A protein surface that mixes exposed aromatic rings with charged side chains poses a double problem: a partner must cover the rings without stranding the charges away from water. The target here, a bacterial HEPN domain-containing protein, presents such a surface, built mostly from helices.

Target sequence: MGDLICYQGRVKSKTLTWLELAKNDLEFAKEILENKKRPHYAAHFCHQAVEKLFKAVIQEKTNDIPLRTHNFKLLCQQAKINIPEERMKWLLSLSPHYIGTKYPEDVFKLYKQYSQRFTETLYKQTKEFFEWLKTSYLK

Starting minibinder, 70 residues: DDDDEDDDDDDDERLRRAIIFLRVLTRQALRYFRLIERAEEEGDDERLEELFNRLEKIFDEYEKISDELR

Computed backbone of the complex, before any changes:
Amino acid sequence: MGDLICYQGRVKSKTLTWLELAKNDLEFAKEILENKKRPHYAAHFCHQAVEKLFKAVIQEKTNDIPLRTHNFKLLCQQAKINIPEERMKWLLSLSPHYIGTKYPEDVFKLYKQYSQRFTETLYKQTKEFFEWLKTSYLK
Amino acid sequence: DDDDEDDDDDDDERLRRAIIFLRVLTRQALRYFRLIERAEEEGDDERLEELFNRLEKIFDEYEKISDELR
């Protein structure tokens, strides 16, 4: 396989797709928090940003199609990477913030369970993990 | 794996257009958050139902576009 050219161009093309979608979700989370109205949506997009970043890692490091799952343990296994235990603990604490339904009525009920301050902290932690994962396994 | 050069150029353009459209949907969702809050304050239940339906469609489209880029 043309490692010199293909390594930079081909893998980056499909990896870039997942990475750009992940970055867009992270930016959306930030914009929702700056709006200060619906912080639980920001938490949801924090989850989605990390999920898509794992799919970028899977695309970069394997020939596999990323699993259609929200389960971070399965995504880590498919990516064939080893995440330090403290980071894995944090990552698994992100799992409950995935919103299984997109209906605004259900979102309204969830709003009261999320403070702005809690969600700003979650976003900061998510951005730190995101940059670590990207830097560690993507260039 | 059996990609060719034409596919790469088309994929880049598809990604660029998709990111632009996702950002439009982001702005629309943020506007609807504000409109829903106002309708709640005014007790306008008919307007609320309309706005919830529109917000749902925005999130559905956001997810659909992301899925289509795979």
């Amino acid at each position: 396989m043309g490692d010199l050219i293909c390594y930079q161009g081909r893998v980056k093309s499909k990896t870039l797709t997942w990475l750009e979608l992940a970055k867009n979700d992270l930016e959306f989370a930030k914009e929702i928090l700056e709006n200060k109205k619906r912080p639980h949506y920001a938490a949801h997009f924090c989850h989605q940003a990390v999920e898509k970043l794992f799919k970028a890692v899977i695309q970069e490091k394997t020939n596999d199609i990323p699993l259609r799952t929200h389960n971070f343990k399965l995504l880590c296994q498919q990516a064939k990477i080893n995440i330090p235990e403290e980071r894995m603990k944090w990552l698994l604490s992100l799992s409950p913030h995935y919103i299984g339904t997109k209906y605004p009525e259900d979102v309204f009920k969830l709003y009261k369970q999320y403070s702005q301050r809690f969600t700003e902290t979650l976003y900061k932690q998510t951005k730190e993990f995101f940059e670590w994962l990207k830097t560690s396994y993507l260039k | 794996d059996d990609d060719d050069e034409d596919d790469d150029d088309d994929d880049d353009e598809r990604l660029r257009r998709a990111i632009i459209f996702l950002r439009v949907l982001t702005r629309q969702a943020l506007r609807y958050f504000r409109l829903i809050e106002r309708a709640e304050e005014e007790g306008d239940d008919e307007r609320l139902e309309e706005l919830f339906n529109r917000l749902e469609k925005i999130f559905d489209e956001y997810e659909k576009i992301s899925d289509e880029l795979r």

The binder lays two helices across a site that includes the target's aromatic F28, Y41 and F45, acidic E27 and E31, and basic K37 and R38. All structures and outcomes described here are computed predictions, not measurements. Each round mutates the best design so far, called the parent, and is judged against it.

## Round 1: positions 37 and 59

The mutations are E to Q at position 37, in the first helix, and F to Y at position 59, in the second. Binder E37 rests against target K37, while F59 sits among target F28, Y41 and F45. If both are introduced, the predicted verdict for binding is severe impairment, and the parent stays.

The variant cannot be placed reliably on the target. Burying a hydroxyl among aromatic rings may be costly, but so may removing a negative charge beside a lysine.

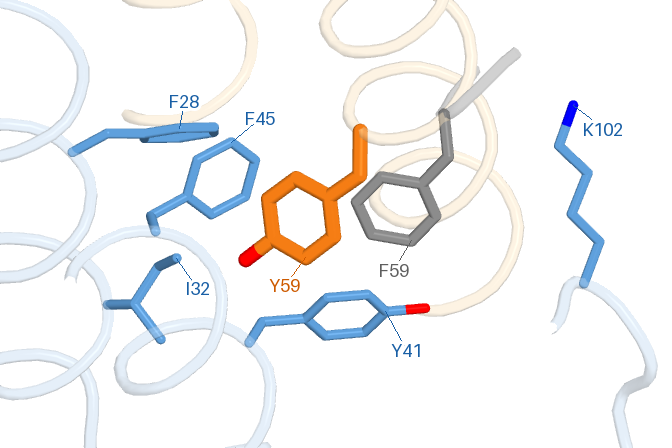
F to Y at position 59, with the old side chain gray, the new one orange, and target F28, I32, Y41, F45 and K102 blue. The close-ups each come from a single predicted structure, whose polar contacts are dashed; the discussion ignores those that don't recur across predictions.

## Round 2: position 61

E to T at position 61 alters a second-helix residue with no lasting target contact. Calculations indicate that the mutation is neutral toward complex formation, and it is not kept. Threonine finds no partner either, which probably explains the indifference.

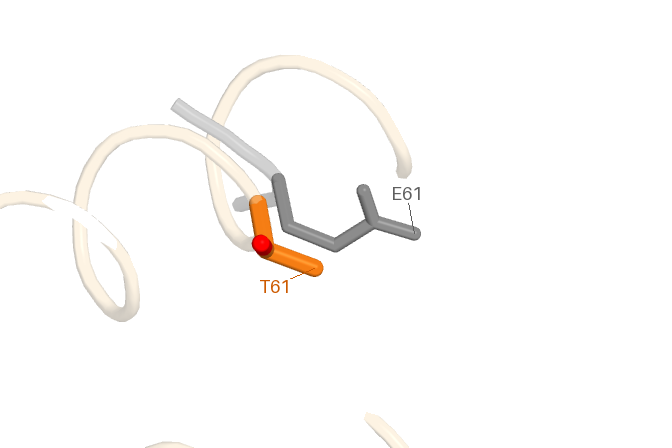
E to T at position 61, with no target residue near enough to draw.

## Round 3: position 36

I to L at position 36 changes a first-helix side chain that grazes target R38. Predicted affinity stands level with that of the parent, which is retained. Leucine grazes the same arginine, and so light a contact seems insensitive to where the side chain branches.

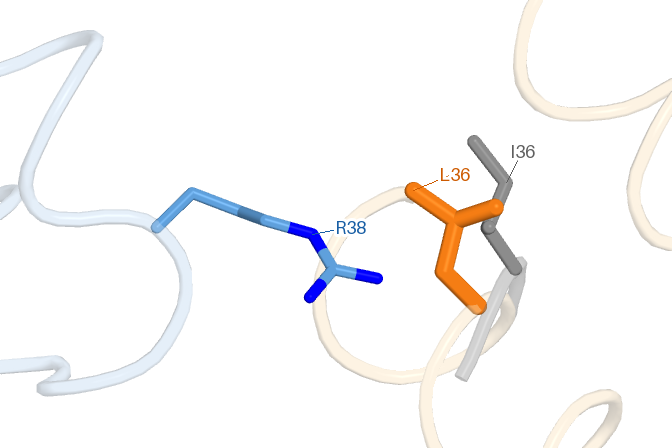
I to L at position 36, beside target R38.

## Round 4: position 3

D to E at position 3 lengthens a residue in the binder's acidic N-terminal loop that has no regular partner on the target. The variant is predicted to perform on par with the parent and is set aside. Glutamate keeps the charge and remains unengaged.

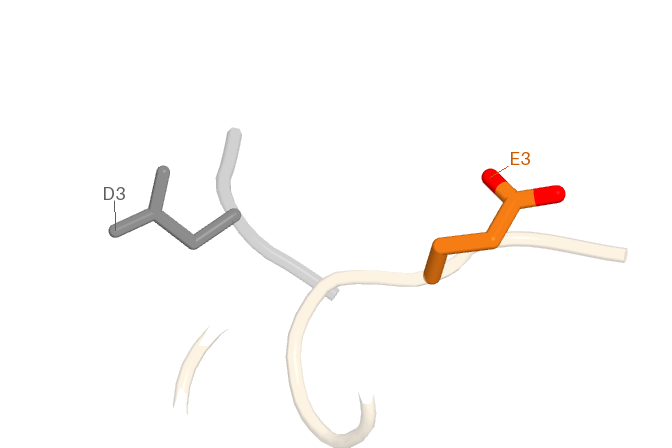
D to E at position 3, with the old binder laid onto the new pose and no target residue within drawing range.

## Round 5: positions 15, 19 and 70

This round combines L to S at position 15, I to H at position 19 and R to D at position 70. In the first helix, L15 lies against target L16, T17 and E20, and I19 against target E20. The binder's terminal R70 touches target W18 and R68, close to the like charges of K55 and R68. Put simply, the binder is expected to stick less tightly, and the mutations are dropped.

S15 only brushes target T17. H19 forms a hydrogen bond to target N24, while binder Y62 loses its own, and D70 still touches target W18. Lost nonpolar contact plausibly outweighs any relief of charge repulsion, although the effects cannot be separated.

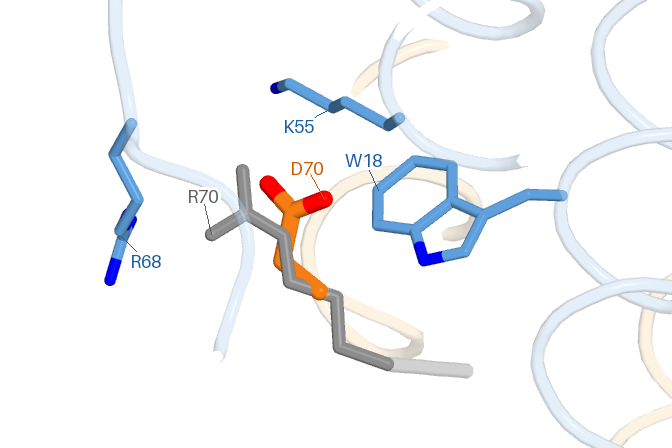
R to D at position 70, with target W18, K55 and R68.

## Round 6: positions 59 and 62

F to I at position 59 and Y to D at position 62 replace neighboring rings on the second helix. Both touch target F28 and F45; F59 also meets target Y41, and Y62 hydrogen-bonds to target N24 and D25. Edited in this way, the binder is predicted to bind less strongly, so the parent stands.

No dependable bound arrangement emerges. The likely costs are reduced cover for the target's rings and a carboxylate placed near target D25.

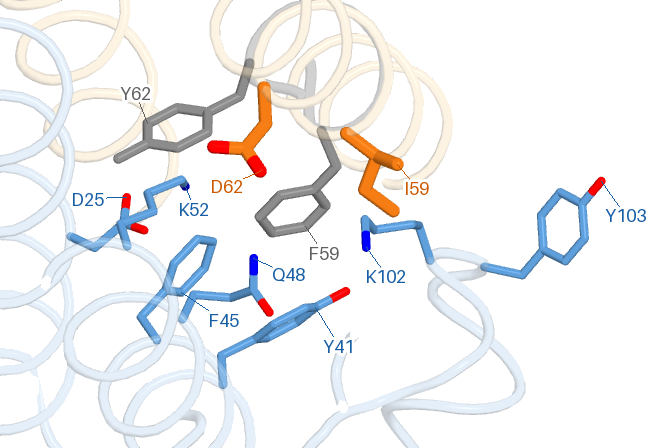
Y to D at position 62 and F to I at position 59, laid onto the parent's pose, with target residues including D25, Y41, F45 and K52.

## Round 7: position 59

F to H at position 59 changes only the ring that meets target F28, Y41 and F45. With histidine introduced, the computed verdict for binding is impairment, and phenylalanine is kept.

The binding geometry is too uncertain to assign contacts. Histidine is smaller and more polar, so this position appears to prefer a large, wholly nonpolar ring, a reading that also fits the tyrosine and isoleucine variants.

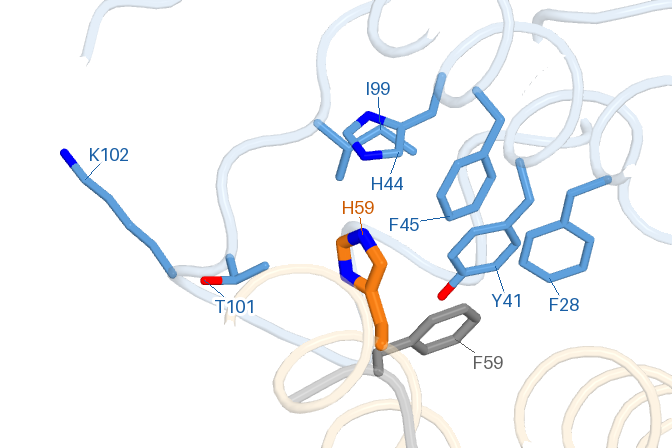
F to H at position 59, among target residues including F28, Y41, H44 and F45.

## Round 8: positions 19 and 22

I to V at position 19 accompanies L to F at position 22, both in the first helix. I19 contacts target E20, and L22 skims target L21 and N24. Calculations indicate that the pair disfavors complex formation, and neither is carried forward.

V19 still reaches target E20, and F22 settles against target L21. These contacts do not explain the decline.

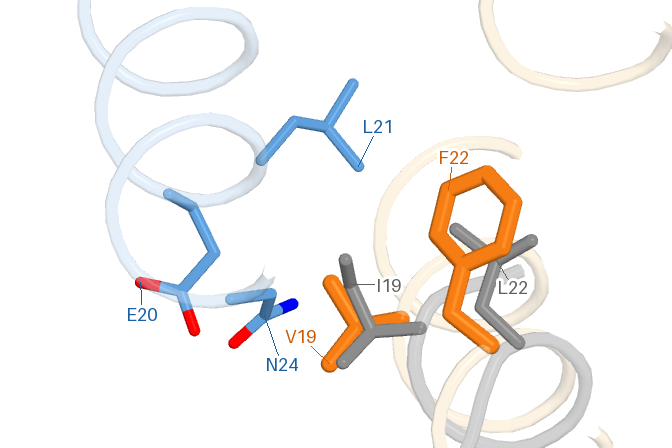
I to V at position 19 and L to F at position 22, with target E20, L21 and N24.

## Round 9: positions 23, 29 and 63

The mutations are R to H at position 23, A to R at position 29 and E to F at position 63. In the first helix, R23 forms a salt bridge with target E31, and A29 lies against target F28. In the second, E63 pairs with target K102. Predicted affinity stands far below that of the parent, which remains in place.

The modelled complex is unreliable. Removing the ion pairs could be responsible, as could forcing a long, charged side chain into the space of a methyl group.

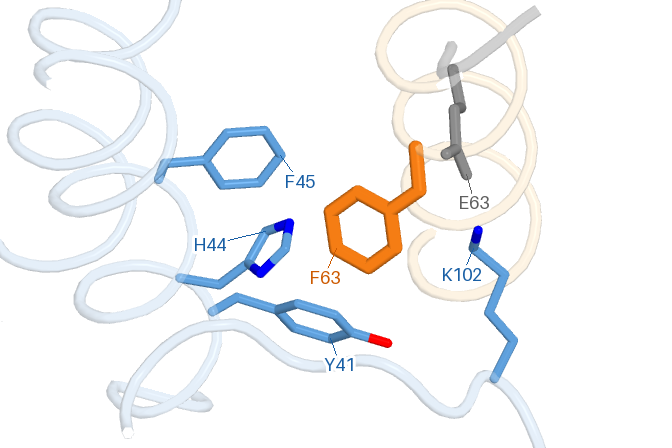
E to F at position 63, with target Y41, H44, F45 and K102.

## Round 10: positions 8, 40 and 56

This round makes D to P at position 8, E to L at position 40 and E to Q at position 56. D8, in the N-terminal loop, has no stable target contact. E40, in the first helix, forms a salt bridge with target R38 and touches F108, while E56, in the second, just reaches target P104. The variant is predicted to perform far better than the parent and takes its place.

P8 remains free, L40 lies against target F108, and Q56 meets target K102. Binder D11 also gains a hydrogen bond to target S13. Leucine may suit an aromatic neighbor better than a carboxylate does, and shedding charges may lower the cost of displacing water, but no single mutation can be credited.

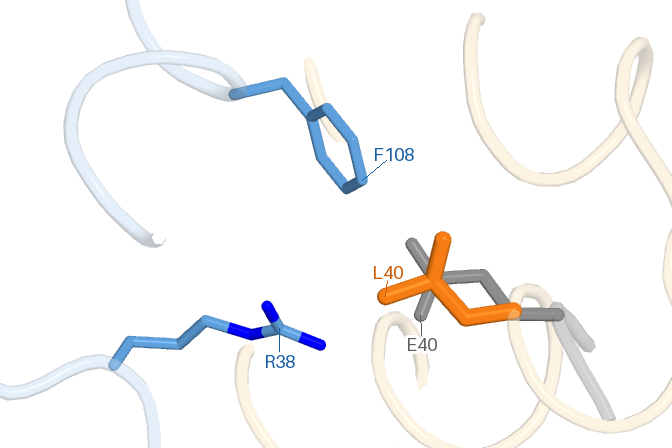
E to L at position 40, with target R38 and F108.

## Round 11: positions 11 and 30

D to F at position 11 and L to A at position 30 both fall in the first helix. D11 hydrogen-bonds to target S13, and L30 fits against target E31, I32 and N35. In plain terms, the binder is expected to stick much less tightly, and the parent is unchanged.

The new contacts cannot be read with confidence. Alanine probably leaves a gap in the middle of the interface, and a phenyl ring cannot replace aspartate's hydrogen bond.

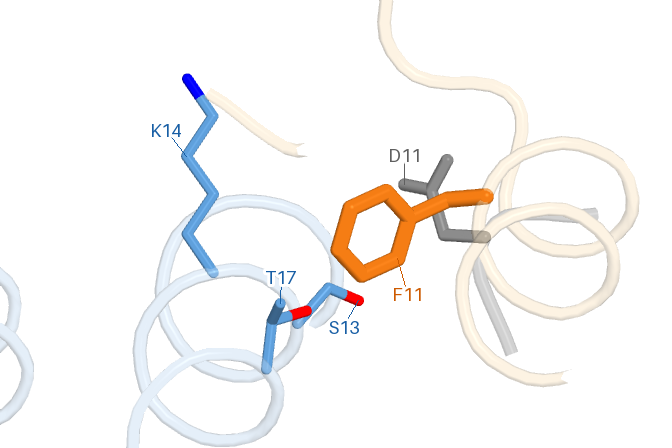
D to F at position 11, with target S13, K14 and T17.

## Round 12: position 56

Q to M at position 56 replaces the second-helix amide that leans on target K102. With this mutation, the binder is predicted to bind about as strongly as before, so glutamine stays.

Methionine keeps the lysine contact. Binder F52 adds contacts with target K102 and Y103, and binder L48 takes over from L40 against target F108. The rearrangement brings no evident gain, suggesting that either uncharged side chain serves here.

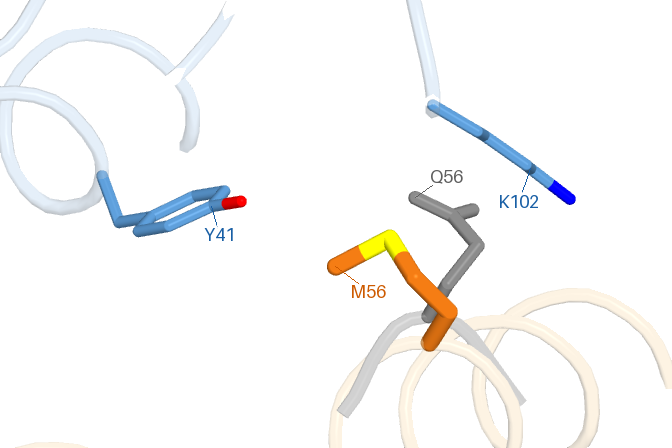
Q to M at position 56, with target Y41 and K102.

## Round 13: positions 37 and 66

E to D at position 37 is paired with S to Q at position 66. In the parent, E37 touches target K37 and forms a salt bridge with R38, while S66, late in the second helix, scarcely reaches target L21 and K52. When both are introduced, the predicted verdict is improvement, and the variant becomes the parent.

D37 forms salt bridges with both target K37 and R38, and Q66 rests on target L21. Binder L30 gains contact with target F28 and a backbone hydrogen bond to N35, while binder D11 releases target S13. The shorter acid may fit the basic loop better, and glutamine may span a gap that serine cannot; either could account for the gain.

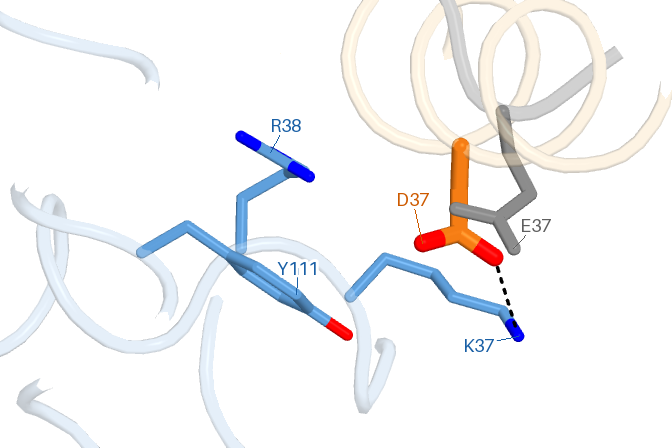
E to D at position 37, with target K37, R38 and Y111.

## Round 14: positions 30 and 40

L to K at position 30 and L to V at position 40 alter the first helix. L30 is nestled among target F28, E31, I32 and N35, and L40 touches target F108. Calculations indicate that the pair strongly disfavors complex formation, and both leucines are retained.

No trustworthy placement is found. Burying a lysine charge is a likely penalty, and round 11 also hints that L30 matters, although neither round changes it alone.

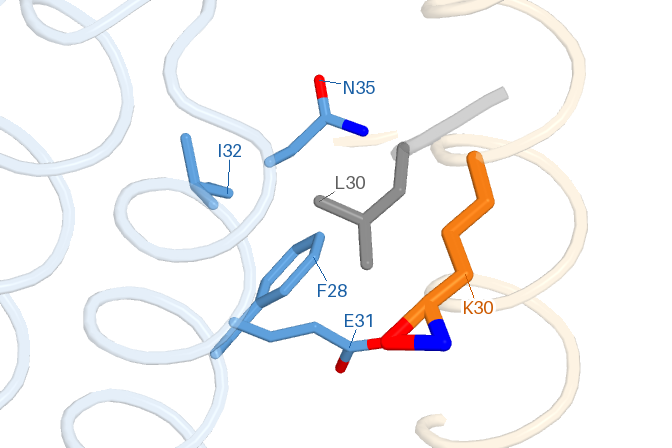
L to K at position 30, with target F28, E31, I32 and N35.

## Round 15: position 26

T to R at position 26 changes a first-helix residue that sits against target F28. Predicted affinity stands above that of the parent, and the mutation is adopted.

Arginine preserves that contact, forms salt bridges with target E27 and E31, and hydrogen-bonds to the side chain and backbone of target N24. It appears to answer both demands of the site, its hydrocarbon stem covering the ring while its guanidinium group satisfies the polar rim.

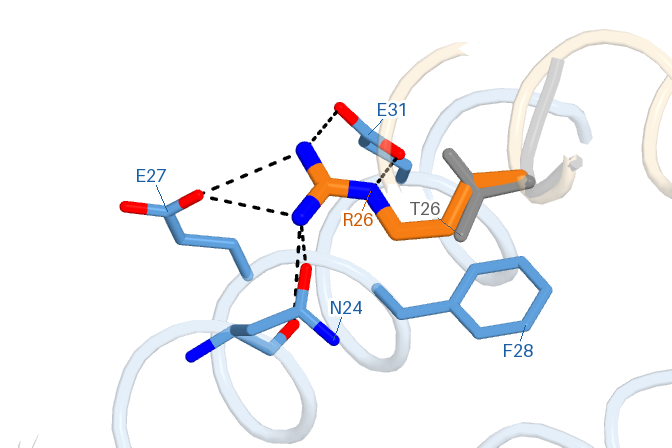
T to R at position 26, with target N24, E27, F28 and E31.

## Round 16: positions 30, 52 and 62

The mutations are L to H at position 30, F to D at position 52 and Y to T at position 62. L30 contacts target F28, E31, I32 and N35. On the second helix, F52 covers target P104, V107 and F108, while Y62 meets target F28 and F45 and hydrogen-bonds to N24 and D25. The variant is predicted to perform far worse than the parent and is discarded.

The binder shifts on the target. H30 touches target F28 and hydrogen-bonds to E31, D52 hydrogen-bonds to target Y41 and Y111, and T62 disengages. Among other changes, binder R26 loses its bond to the backbone of target N24. The new polar contacts apparently cannot repay the loss of large nonpolar surfaces.

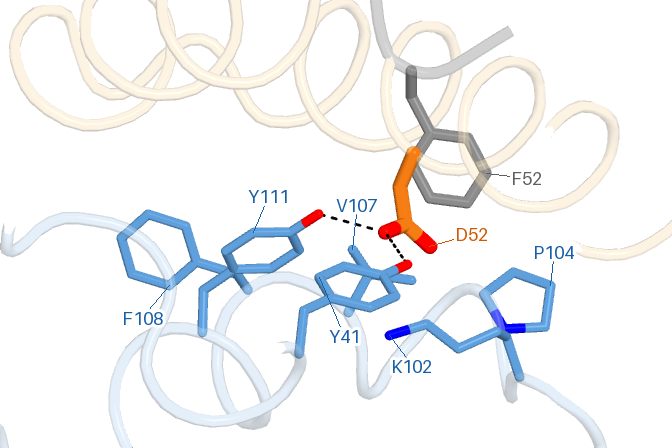
F to D at position 52, with target residues including Y41, P104, V107, F108 and Y111.

## What the site asks of a binder

The best design comes from round 15 and is predicted to bind far better than the start, with a confidently modelled interface. It carries P8, L40 and Q56 from round 10, D37 and Q66 from round 13, and R26.

Final sequence: DDDDEDDPDDDDERLRRAIIFLRVLRRQALRYFRLIDRALEEGDDERLEELFNRLQKIFDEYEKIQDELR

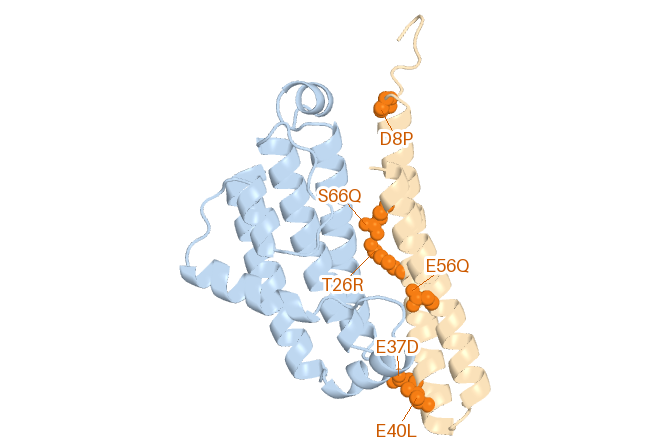
The final complex, with the target pale blue, the binder pale orange, and side chains that differ from the start as orange spheres.

The predictions favor a nonpolar center: phenylalanine at binder position 59 and tyrosine at 62 over the target's aromatic patch, leucine at 30 beside target F28 and I32, and phenylalanine at 52 against target P104, V107 and F108. Around it they favor complementary charges, with arginine at 26 facing target E27 and E31 and aspartate at 37 facing target K37 and R38. Uncharged residues at 40 and 56 and glutamine at 66 accompany predicted gains, although L40 makes no steady contact in the final model. Of these preferences, only those for F59 and R26 rest on single mutations.

The predictions argue against shrinking the central side chains or making them more polar, and more tentatively against a bulky charge at binder position 29 or a small polar residue at 15. The changes tried at positions 3, 36 and 61, on or beyond the fringe of the interface, make little computed difference.